Reading a Minibinder's Interface with an OsmC Family Protein

The target is an OsmC family protein from Prevotellaceae, and the sequence used here may be just one domain of it. The site is mostly an exposed stretch of beta strands, bordered by loops and part of a helix.

Target sequence: MIIIENIGGFRTEIKNDKELTHTDAPANHGGKGEYVTPVELLAESLMACALTTASMGAAKSGIDAKGWHAGLMGVEFSENHDRVTAISIEFHFDKDVPETQRKRLEAFTRHGCTVGNSLNVDEKFTFLYDV

Starting binder, a helical protein of 71 residues: MRKLLEKLGYSENSIYQILSYAYFFAKKGKLPTYKEFKKRVPKMKNPKLAYKLLKEFAKIYKKRMKAAKSQ

Folding the sequences together gives this model.
């Protein structure tokens, strides 16, 4: 099951059979700001899907992606703030990924994940090979 | 860390960038130069202060990483 409950203070409790998590409204909108916002959950979903997709692409080439990581670099909104228009993410991959494979890996990371393909947002990905 | 950056007037996106770079430094043990940082965040308000703060925040992340390994 997946259940989300309003527990007061503009906080939700997210329940499932695997884990318990929470969201807050931002502090400047009356929330406690102790948990992630719903927009941050959207960004995390995209980041997790894209990084997992990259890891699967690496595994096909015999590369272990353990320790690969990504950071959220920005979120952009429409003028009236009713839509996310862009999510900026910086990915850090293994410095030993052969130069000849990097373009394919980046393309797979951009286009190979269901979450990324389901969003109508500009996915501004930057890739560094320094792990 | 976030509350301090909010009080200093950094935008939400600048806060994401500062904290992500602090984490990257803590994880790798090697910070980009100030010149490299500025190139990556060319629109950031007060980038000298941000660079100073991210170094301090990296110490916090490094401490957390050590604590997690000990468990």
């Amino acid at each position: 099951m997946i259940i989300i409950e309003n527990i007061g203070g503009f906080r939700t409790e997210i329940k499932n059979d695997k884990e318990l998590t929470h969201t807050d409204a931002p502090a400047n909108h009356g929330g406690k700001g102790e948990y992630v916002t719903p927009v941050e959950l959207l960004a995390e979903s995209l980041m997790a899907c894209a990084l997992t997709t990259a890891s699967m692409g690496a595994a096909k080439s015999g590369i272990d992606a353990k320790g690969w990581h990504a950071g959220l670099m920005g979120v952009e909104f429409s003028e009236n703030h009713d839509r996310v228009t862009a999510i900026s993410i910086e990915f850090h991959f293994d410095k030993d990924v052969p130069e000849t494979q990097r373009k394919r890996l980046e393309a797979f990371t951009r286009h190979g994940c269901t979450v990324g393909n389901s969003l109508n947002v500009d996915e501004k990905f930057t890739f560094l090979y320094d792990v | 860390m976030r509350k301090l950056l909010e009080k200093l007037g950094y935008s939400e996106n600048s806060i994401y960038q500062i904290l992500s770079y602090a984490y990257f430094f803590a994880k790798k043990g090697k910070l980009p130069t100030y010149k490299e940082f500025k190139k990556r965040v060319p629109k950031m308000k007060n980038p000298k202060l941000a660079y100073k703060l991210l170094k301090e925040f990296a110490k916090i992340y490094k401490k957390r990483m050590k604590a997690a390994k000990s468990q």

The binder lays its second helix along the target strand running from His69 to Val75. Each step makes one or two mutations in the baseline, the best design so far. Every structure and outcome here is predicted by computer, and none is measured.

Problem. The binder's Asn13, on helix 2, rests on target Gly74 and Val75 and hydrogen-bonds to the Val75 backbone. Its Arg40, on helix 3, forms a salt bridge with target Glu90. What do N13Q and R40F do together?

Solution. The variant ranks far worse and cannot be placed on the target with confidence. A longer amide may overshoot the backbone, and phenylalanine cannot form a salt bridge, but the two effects are not separable here.

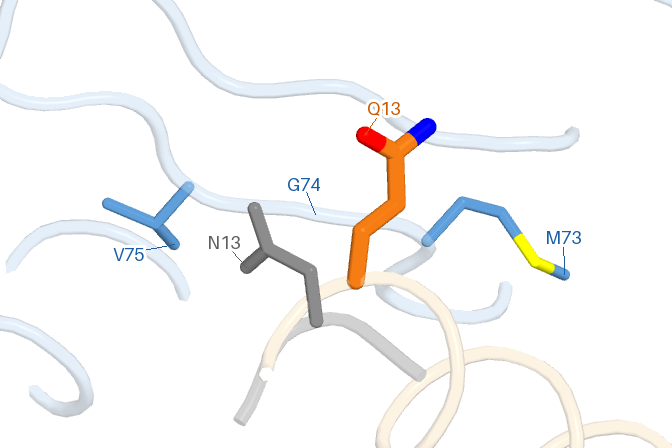
N13Q beside target Met73, Gly74 and Val75, with the old side chain gray, the new one orange and target residues blue. Throughout, dashed lines are the polar contacts of just the one model drawn; the description keeps to bonds found in a majority of the models.

Problem. The binder's Ala50, on helix 4, has no lasting contact with the target. Does A50G matter?

Solution. It does: this is a better predicted binder and becomes the baseline. Gly50 also stays clear of the target. Elsewhere, the binder's Lys28 gains a hydrogen bond and packing with target His69, while Asn13 stops packing on target Val75 and Tyr16 on target Met73. The benefit is presumably indirect, perhaps a small adjustment of the helices.

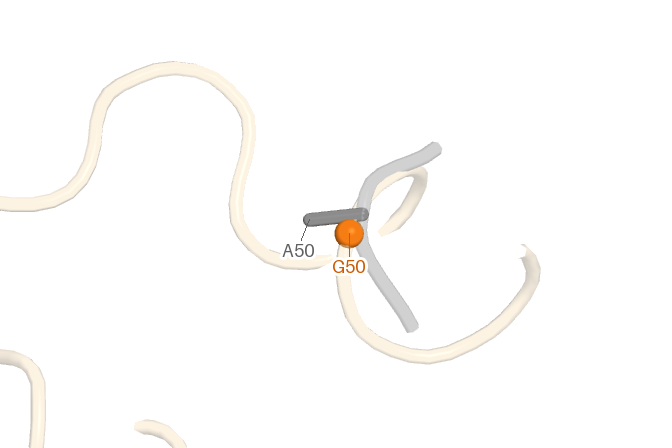
A50G, with no target residue near enough to draw.

Problem. The binder's Lys27, late in helix 2, leans on target His69. How does K27R fare?

Solution. It ranks about the same, so lysine stays. Arginine keeps the packing and hydrogen-bonds to His69 and the target's Gly67 backbone, but neighboring Lys28 loses its hold on His69. The gains and losses may simply cancel.

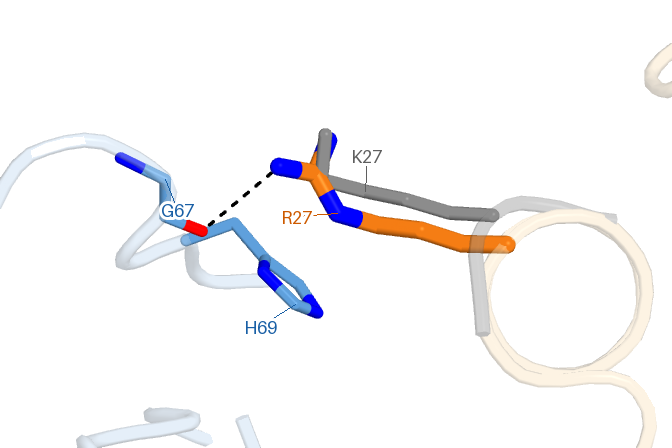
K27R with target Gly67 and His69.

Problem. The binder's Tyr16, on helix 2, hydrogen-bonds to target Glu40 and packs against Glu40 and Leu72. What happens with Y16V?

Solution. The design is a far poorer predicted binder, with no reliable placement. Valine is short and has no hydroxyl, so it probably can neither fill the space nor reach the carboxylate.

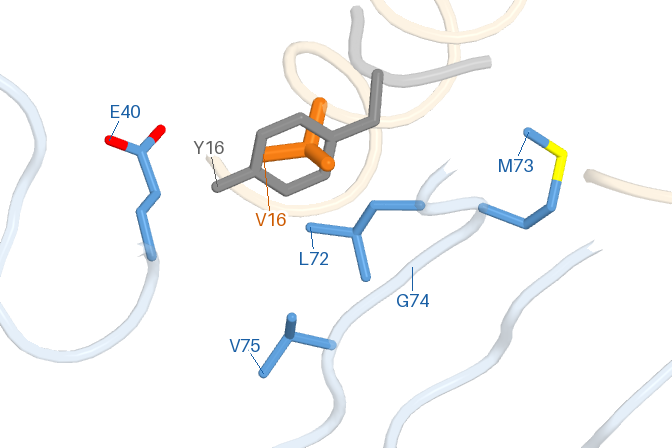
Y16V with target Glu40, Leu72 and Met73.

Problem. In the current baseline, the binder's Arg40 lies against target Leu128. What does R40F do alone?

Solution. On its own, it ranks far worse. Phe40 finds no stable contact, and the binder's Lys28 loses its bonds to target His69 and His92. Arginine's reach or charge may help seat the binder. This mutation could account for the first step's result, leaving N13Q unjudged.

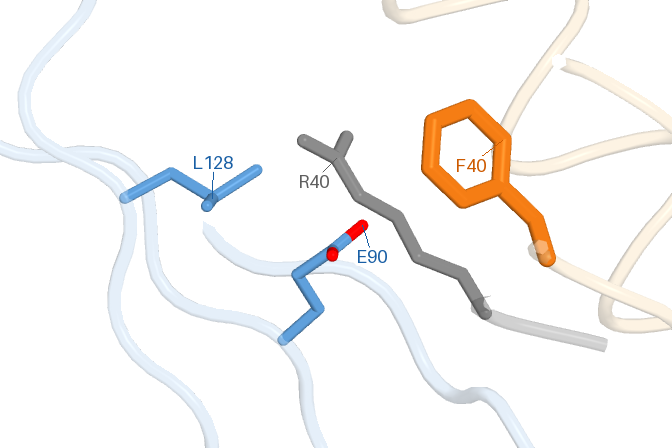
R40F with target Glu90 and Leu128.

Problem. Neither the binder's Glu12, on helix 2, nor its Lys30, in the following loop, touches the target consistently. What comes of E12V with K30H?

Solution. The pair ranks better, and both enter the baseline. His30 packs on target Asp130 and hydrogen-bonds to its backbone, while Lys28 trades its salt bridge with Asp130 for packing on target Val131. Val12 makes no steady contact, though it removes a negative charge that sat near target Glu40 in the starting design. Either mutation could be responsible.

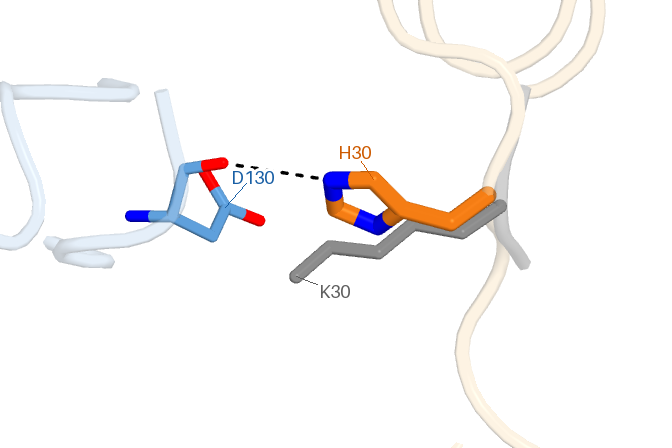
K30H with target Asp130.

Problem. The binder's Tyr16 now packs on target Glu40, Leu72 and Met73, still hydrogen-bonding to Glu40. How does Y16H compare?

Solution. Histidine makes a far poorer predicted binder. It keeps the Glu40 bond and packs on Glu40 and Leu72, but leaves Met73. The binder's Arg40 also regains its salt bridge with target Glu90. A hydrogen bond at position 16 seems insufficient without tyrosine's larger, greasier ring.

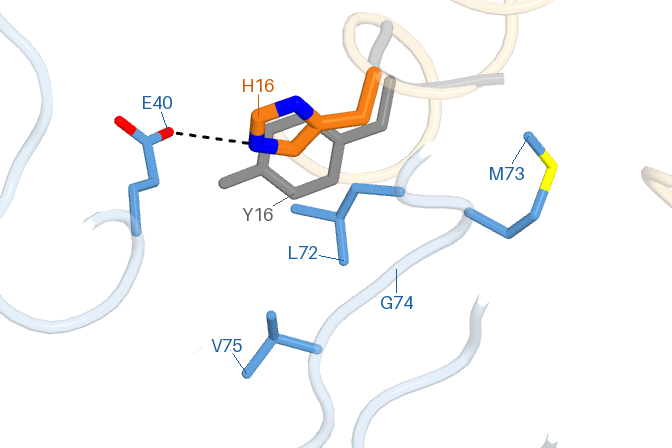
Y16H with target Glu40, Leu72 and Met73.

Problem. Start again from the binder's Tyr16, which spans target Glu40, Leu72 and Met73. What about Y16M?

Solution. The result ranks far worse. Methionine packs along target Leu72, Met73 and Gly74 but lets go of Glu40. Taken with valine and histidine, this suggests that the position needs both a broad nonpolar surface and a polar tip.

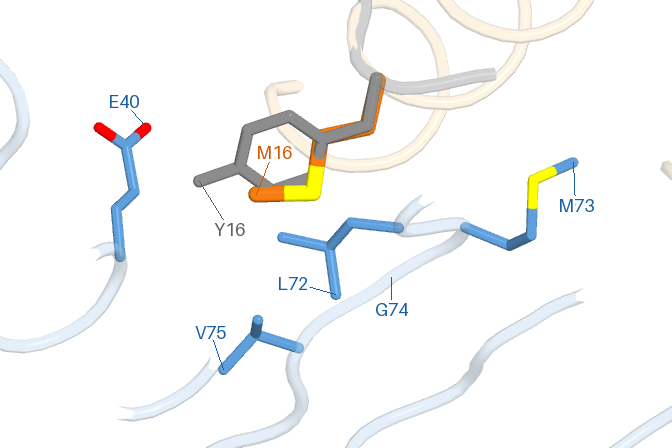
Y16M with target Glu40, Leu72, Met73 and Gly74.

Problem. The binder's Phe24, on helix 2, covers target His69, Ala70, Gly71 and His92. What is the effect of F24W?

Solution. With tryptophan, the design ranks far worse. The indole hydrogen-bonds to His69 and reaches target Glu90, but leaves Ala70. The binder's Lys27 comes off target Gly67 and His69, and Lys28 loses its His69 bond. The larger ring probably displaces its neighbors.

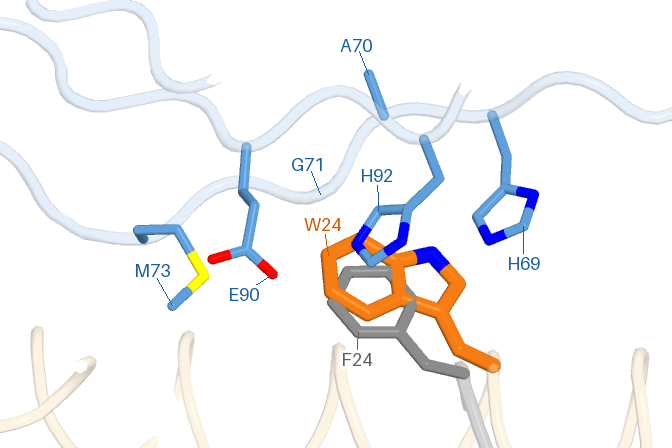
F24W with target His69, Ala70, Gly71, Glu90 and His92.

Problem. The binder's Arg2, on helix 1, forms a salt bridge with target Glu40. Its Tyr21, on helix 2, packs on target Met73 and hydrogen-bonds to Glu90. Where do R2K and Y21W lead?

Solution. They give a far poorer predicted binder. Lys2 only grazes target Gly33 and Glu40, and Trp21 keeps Met73 but loses the Glu90 bond. Each gives up a polar interaction with a glutamate, so either might be costly.

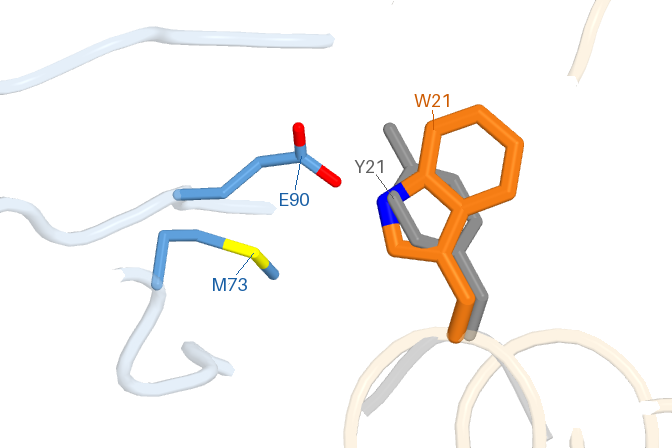
Y21W with target Met73 and Glu90.

Problem. Consider the binder's Tyr21 alone, between target Met73 and Glu90. What does Y21E do?

Solution. This design ranks far worse. Glu21 still touches Met73, but puts a negative charge near Glu90 where a hydrogen-bond donor used to be. Repulsion is a likely contributor, and the binder's Lys28 also loses target His69.

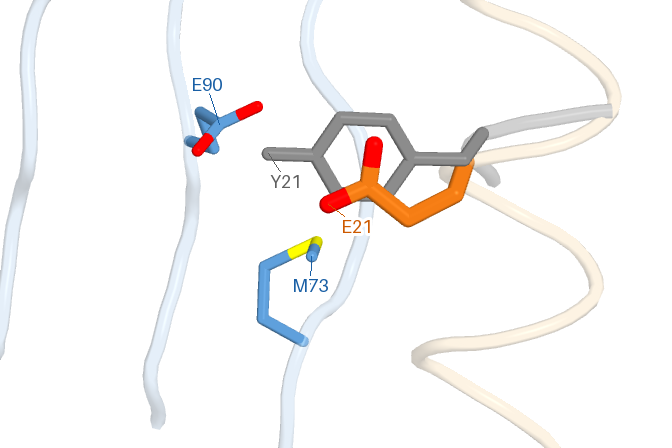
Y21E with target Met73 and Glu90.

Problem. The binder's Asn13 sits on target Gly74 and bonds to the Val75 backbone, while its Arg40 meets target Leu128. How do N13T and R40H fare?

Solution. Together they make a far poorer predicted binder, whose position on the target is uncertain. Both side chains are shorter in reach and may miss their partners, though we cannot divide the loss between them.

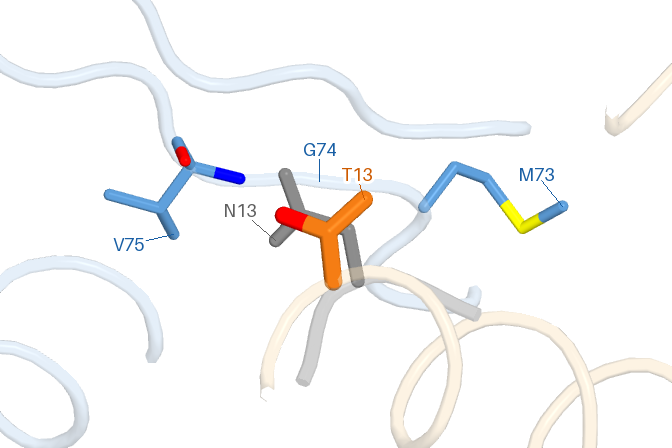
N13T with target Met73, Gly74 and Val75.

Problem. Return to the binder's Phe24, lying over target His69, Ala70, Gly71 and His92. What follows from F24Q?

Solution. The variant ranks far worse. Glutamine touches both histidines and hydrogen-bonds to His92, but uncovers Ala70 and Gly71. The binder's Ser20 also loses its bond to the target's Leu72 backbone. Small residues leave a flat patch on a strand, which a ring likely covers better than a flexible amide.

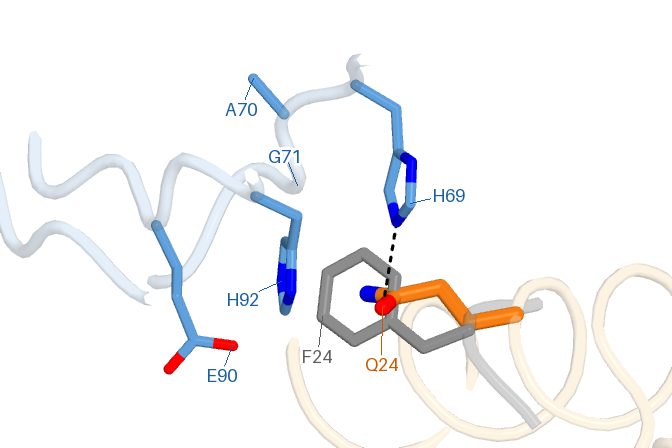
F24Q with target His69, Ala70, Gly71 and His92.

Problem. The binder's Phe24 covers that same patch, and its His30 bonds to the backbone of target Asp130. What do F24L and H30F bring?

Solution. The combination is a far poorer predicted binder. Leu24 reaches only target His69 and His92, again missing Ala70 and Gly71. Phe30 cannot donate a side-chain hydrogen bond and merely brushes Asp130. Both losses are plausible causes.

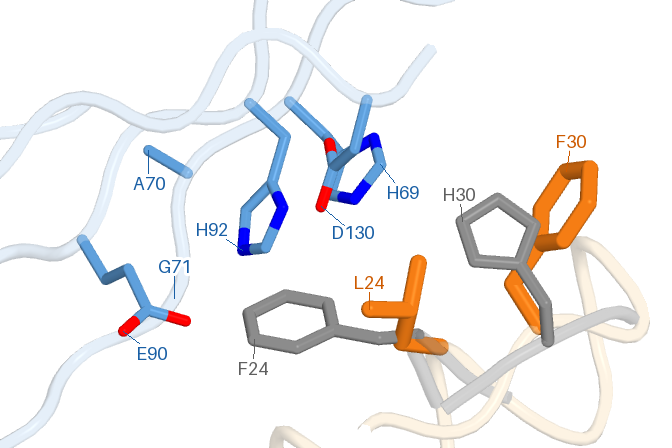
F24L and H30F with target His69, Ala70, Gly71, His92 and Asp130.

Problem. The binder's Lys28, at the end of helix 2, hydrogen-bonds to target His69 and His92 and packs on His69, Asp130 and Val131. What does K28M do?

Solution. Methionine gives a better predicted binder and joins the baseline. It gives up the hydrogen bonds but packs against His69, His92, Asp130 and Val131. A neutral, flexible chain probably fits among these residues without the cost of partly burying a charge.

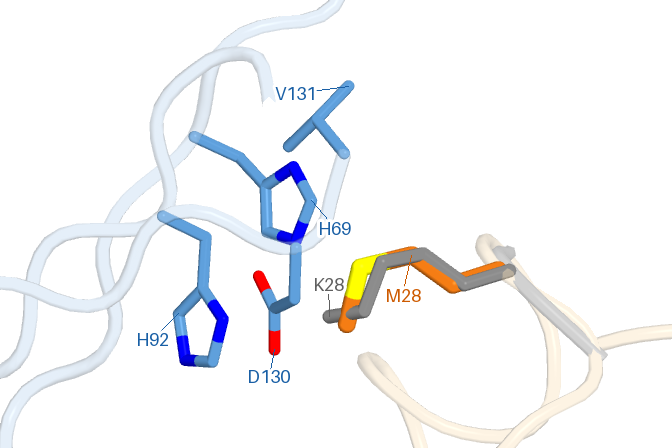
K28M with target His69, His92, Asp130 and Val131.

Problem. The binder's Tyr21 still engages target Met73 and Glu90, and Phe24 still covers the patch from His69 to Gly71, along with His92. What happens with Y21H and F24W?

Solution. The pair ranks far worse. His21 preserves tyrosine's contacts, but Trp24 shifts to target His69 and Val131, while the binder's Lys27 and Met28 lose His69. Since F24W was harmful alone, it is the likelier cause, and Y21H remains unresolved.

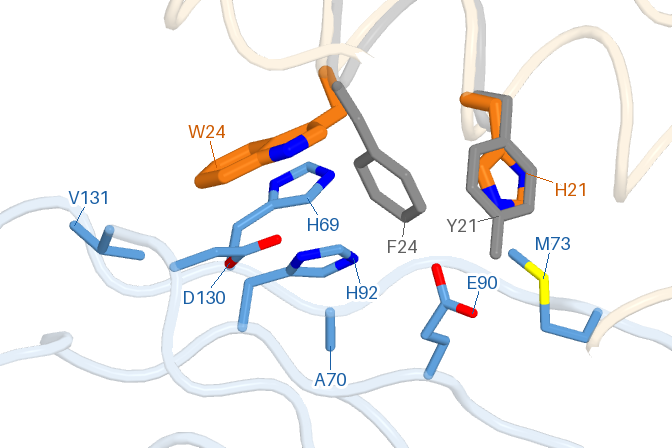
Y21H and F24W with target His69, Met73, Glu90, His92 and Val131.

Problem. The binder's Lys27 rests on target Gly67 and His69. How does the design respond to K27M?

Solution. It becomes a far poorer predicted binder, with no dependable binding arrangement. Methionine resembles lysine in length but lacks the charge that arginine preserved. That charge may matter, although Lys27 has no salt bridge to explain why.

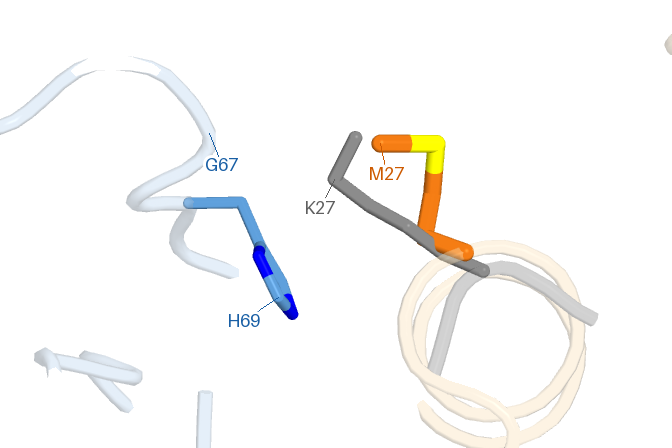
K27M, laid onto the earlier design's pose, with target Gly67 and His69.

Problem. The binder's Ser20, midway along helix 2, hydrogen-bonds to the backbone of target Leu72. What is the result of S20E?

Solution. It ranks far worse, and the complex is no longer modelled with confidence. Glutamate is probably too large where helix meets strand so closely, and it cannot donate a hydrogen bond as serine can.

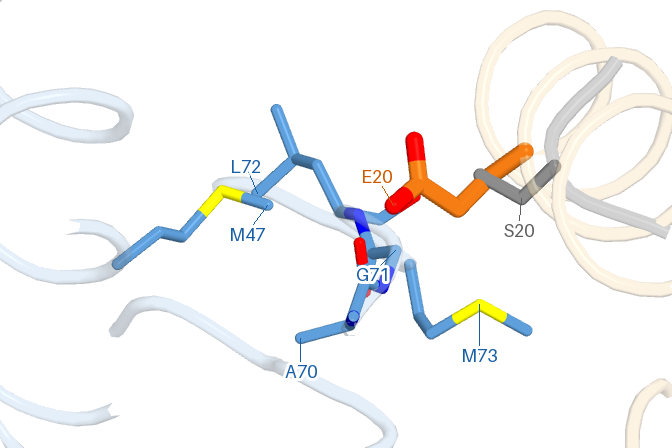
S20E, laid onto the earlier design's pose, with target Met47, Gly71, Leu72 and Met73.

Problem. Take the binder's Lys27 again, against target Gly67 and His69. How does K27Q compare?

Solution. Glutamine yields a far poorer predicted binder with no trustworthy placement. Neither a polar nor a nonpolar neutral side chain has substituted here, which points to positive charge, though the contacts do not establish the mechanism.

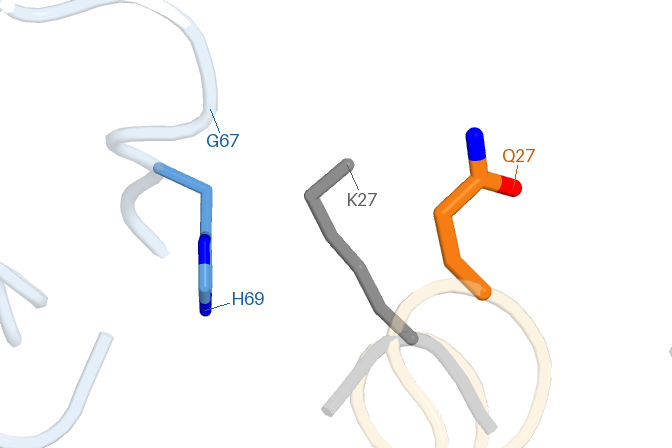
K27Q with target Gly67 and His69.

The best design overall carries E12V, K28M, K30H and A50G. It ranks far better than the start, and its predicted interface is confident.

Final binder: MRKLLEKLGYSVNSIYQILSYAYFFAKMGHLPTYKEFKKRVPKMKNPKLGYKLLKEFAKIYKKRMKAAKSQ

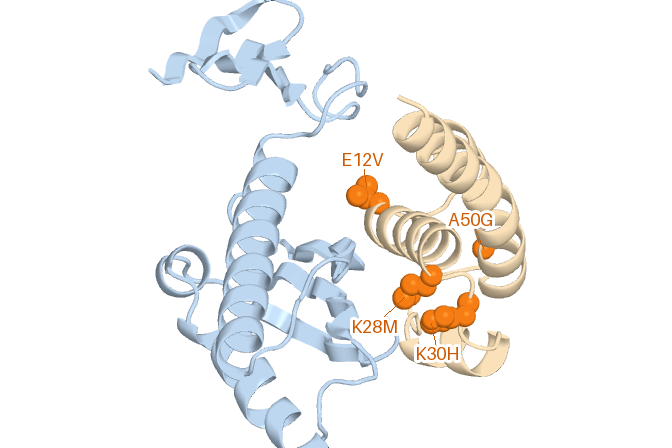
The final complex, with the target pale blue, the binder pale orange and side chains that differ from the start as orange spheres.

What does this target want? The predictions favor a helix lying close along its strand, with binder Asn13, Gln17 and Ser20 bonding to the backbone of target Val75, Met73 and Leu72 respectively. Of those binder positions, only Ser20 is changed alone, and it appears to need a small polar side chain. The models prefer tyrosine at binder position 16 for packing and a bond to target Glu40, a donor such as tyrosine at 21 facing target Glu90, and phenylalanine at 24 over target Ala70 and Gly71.

Toward the helix's end, they favor a long positive residue at binder position 27 and methionine at 28, with histidine at 30 a plausible partner for target Asp130. Arg40 is worth keeping on the binder's third helix, while Gly50 seems to help indirectly. The predictions argue against acids at 20 or 21, neutral residues at 27, and reshaping the rings at 16 or 24, even when the replacement offers a hydrogen bond.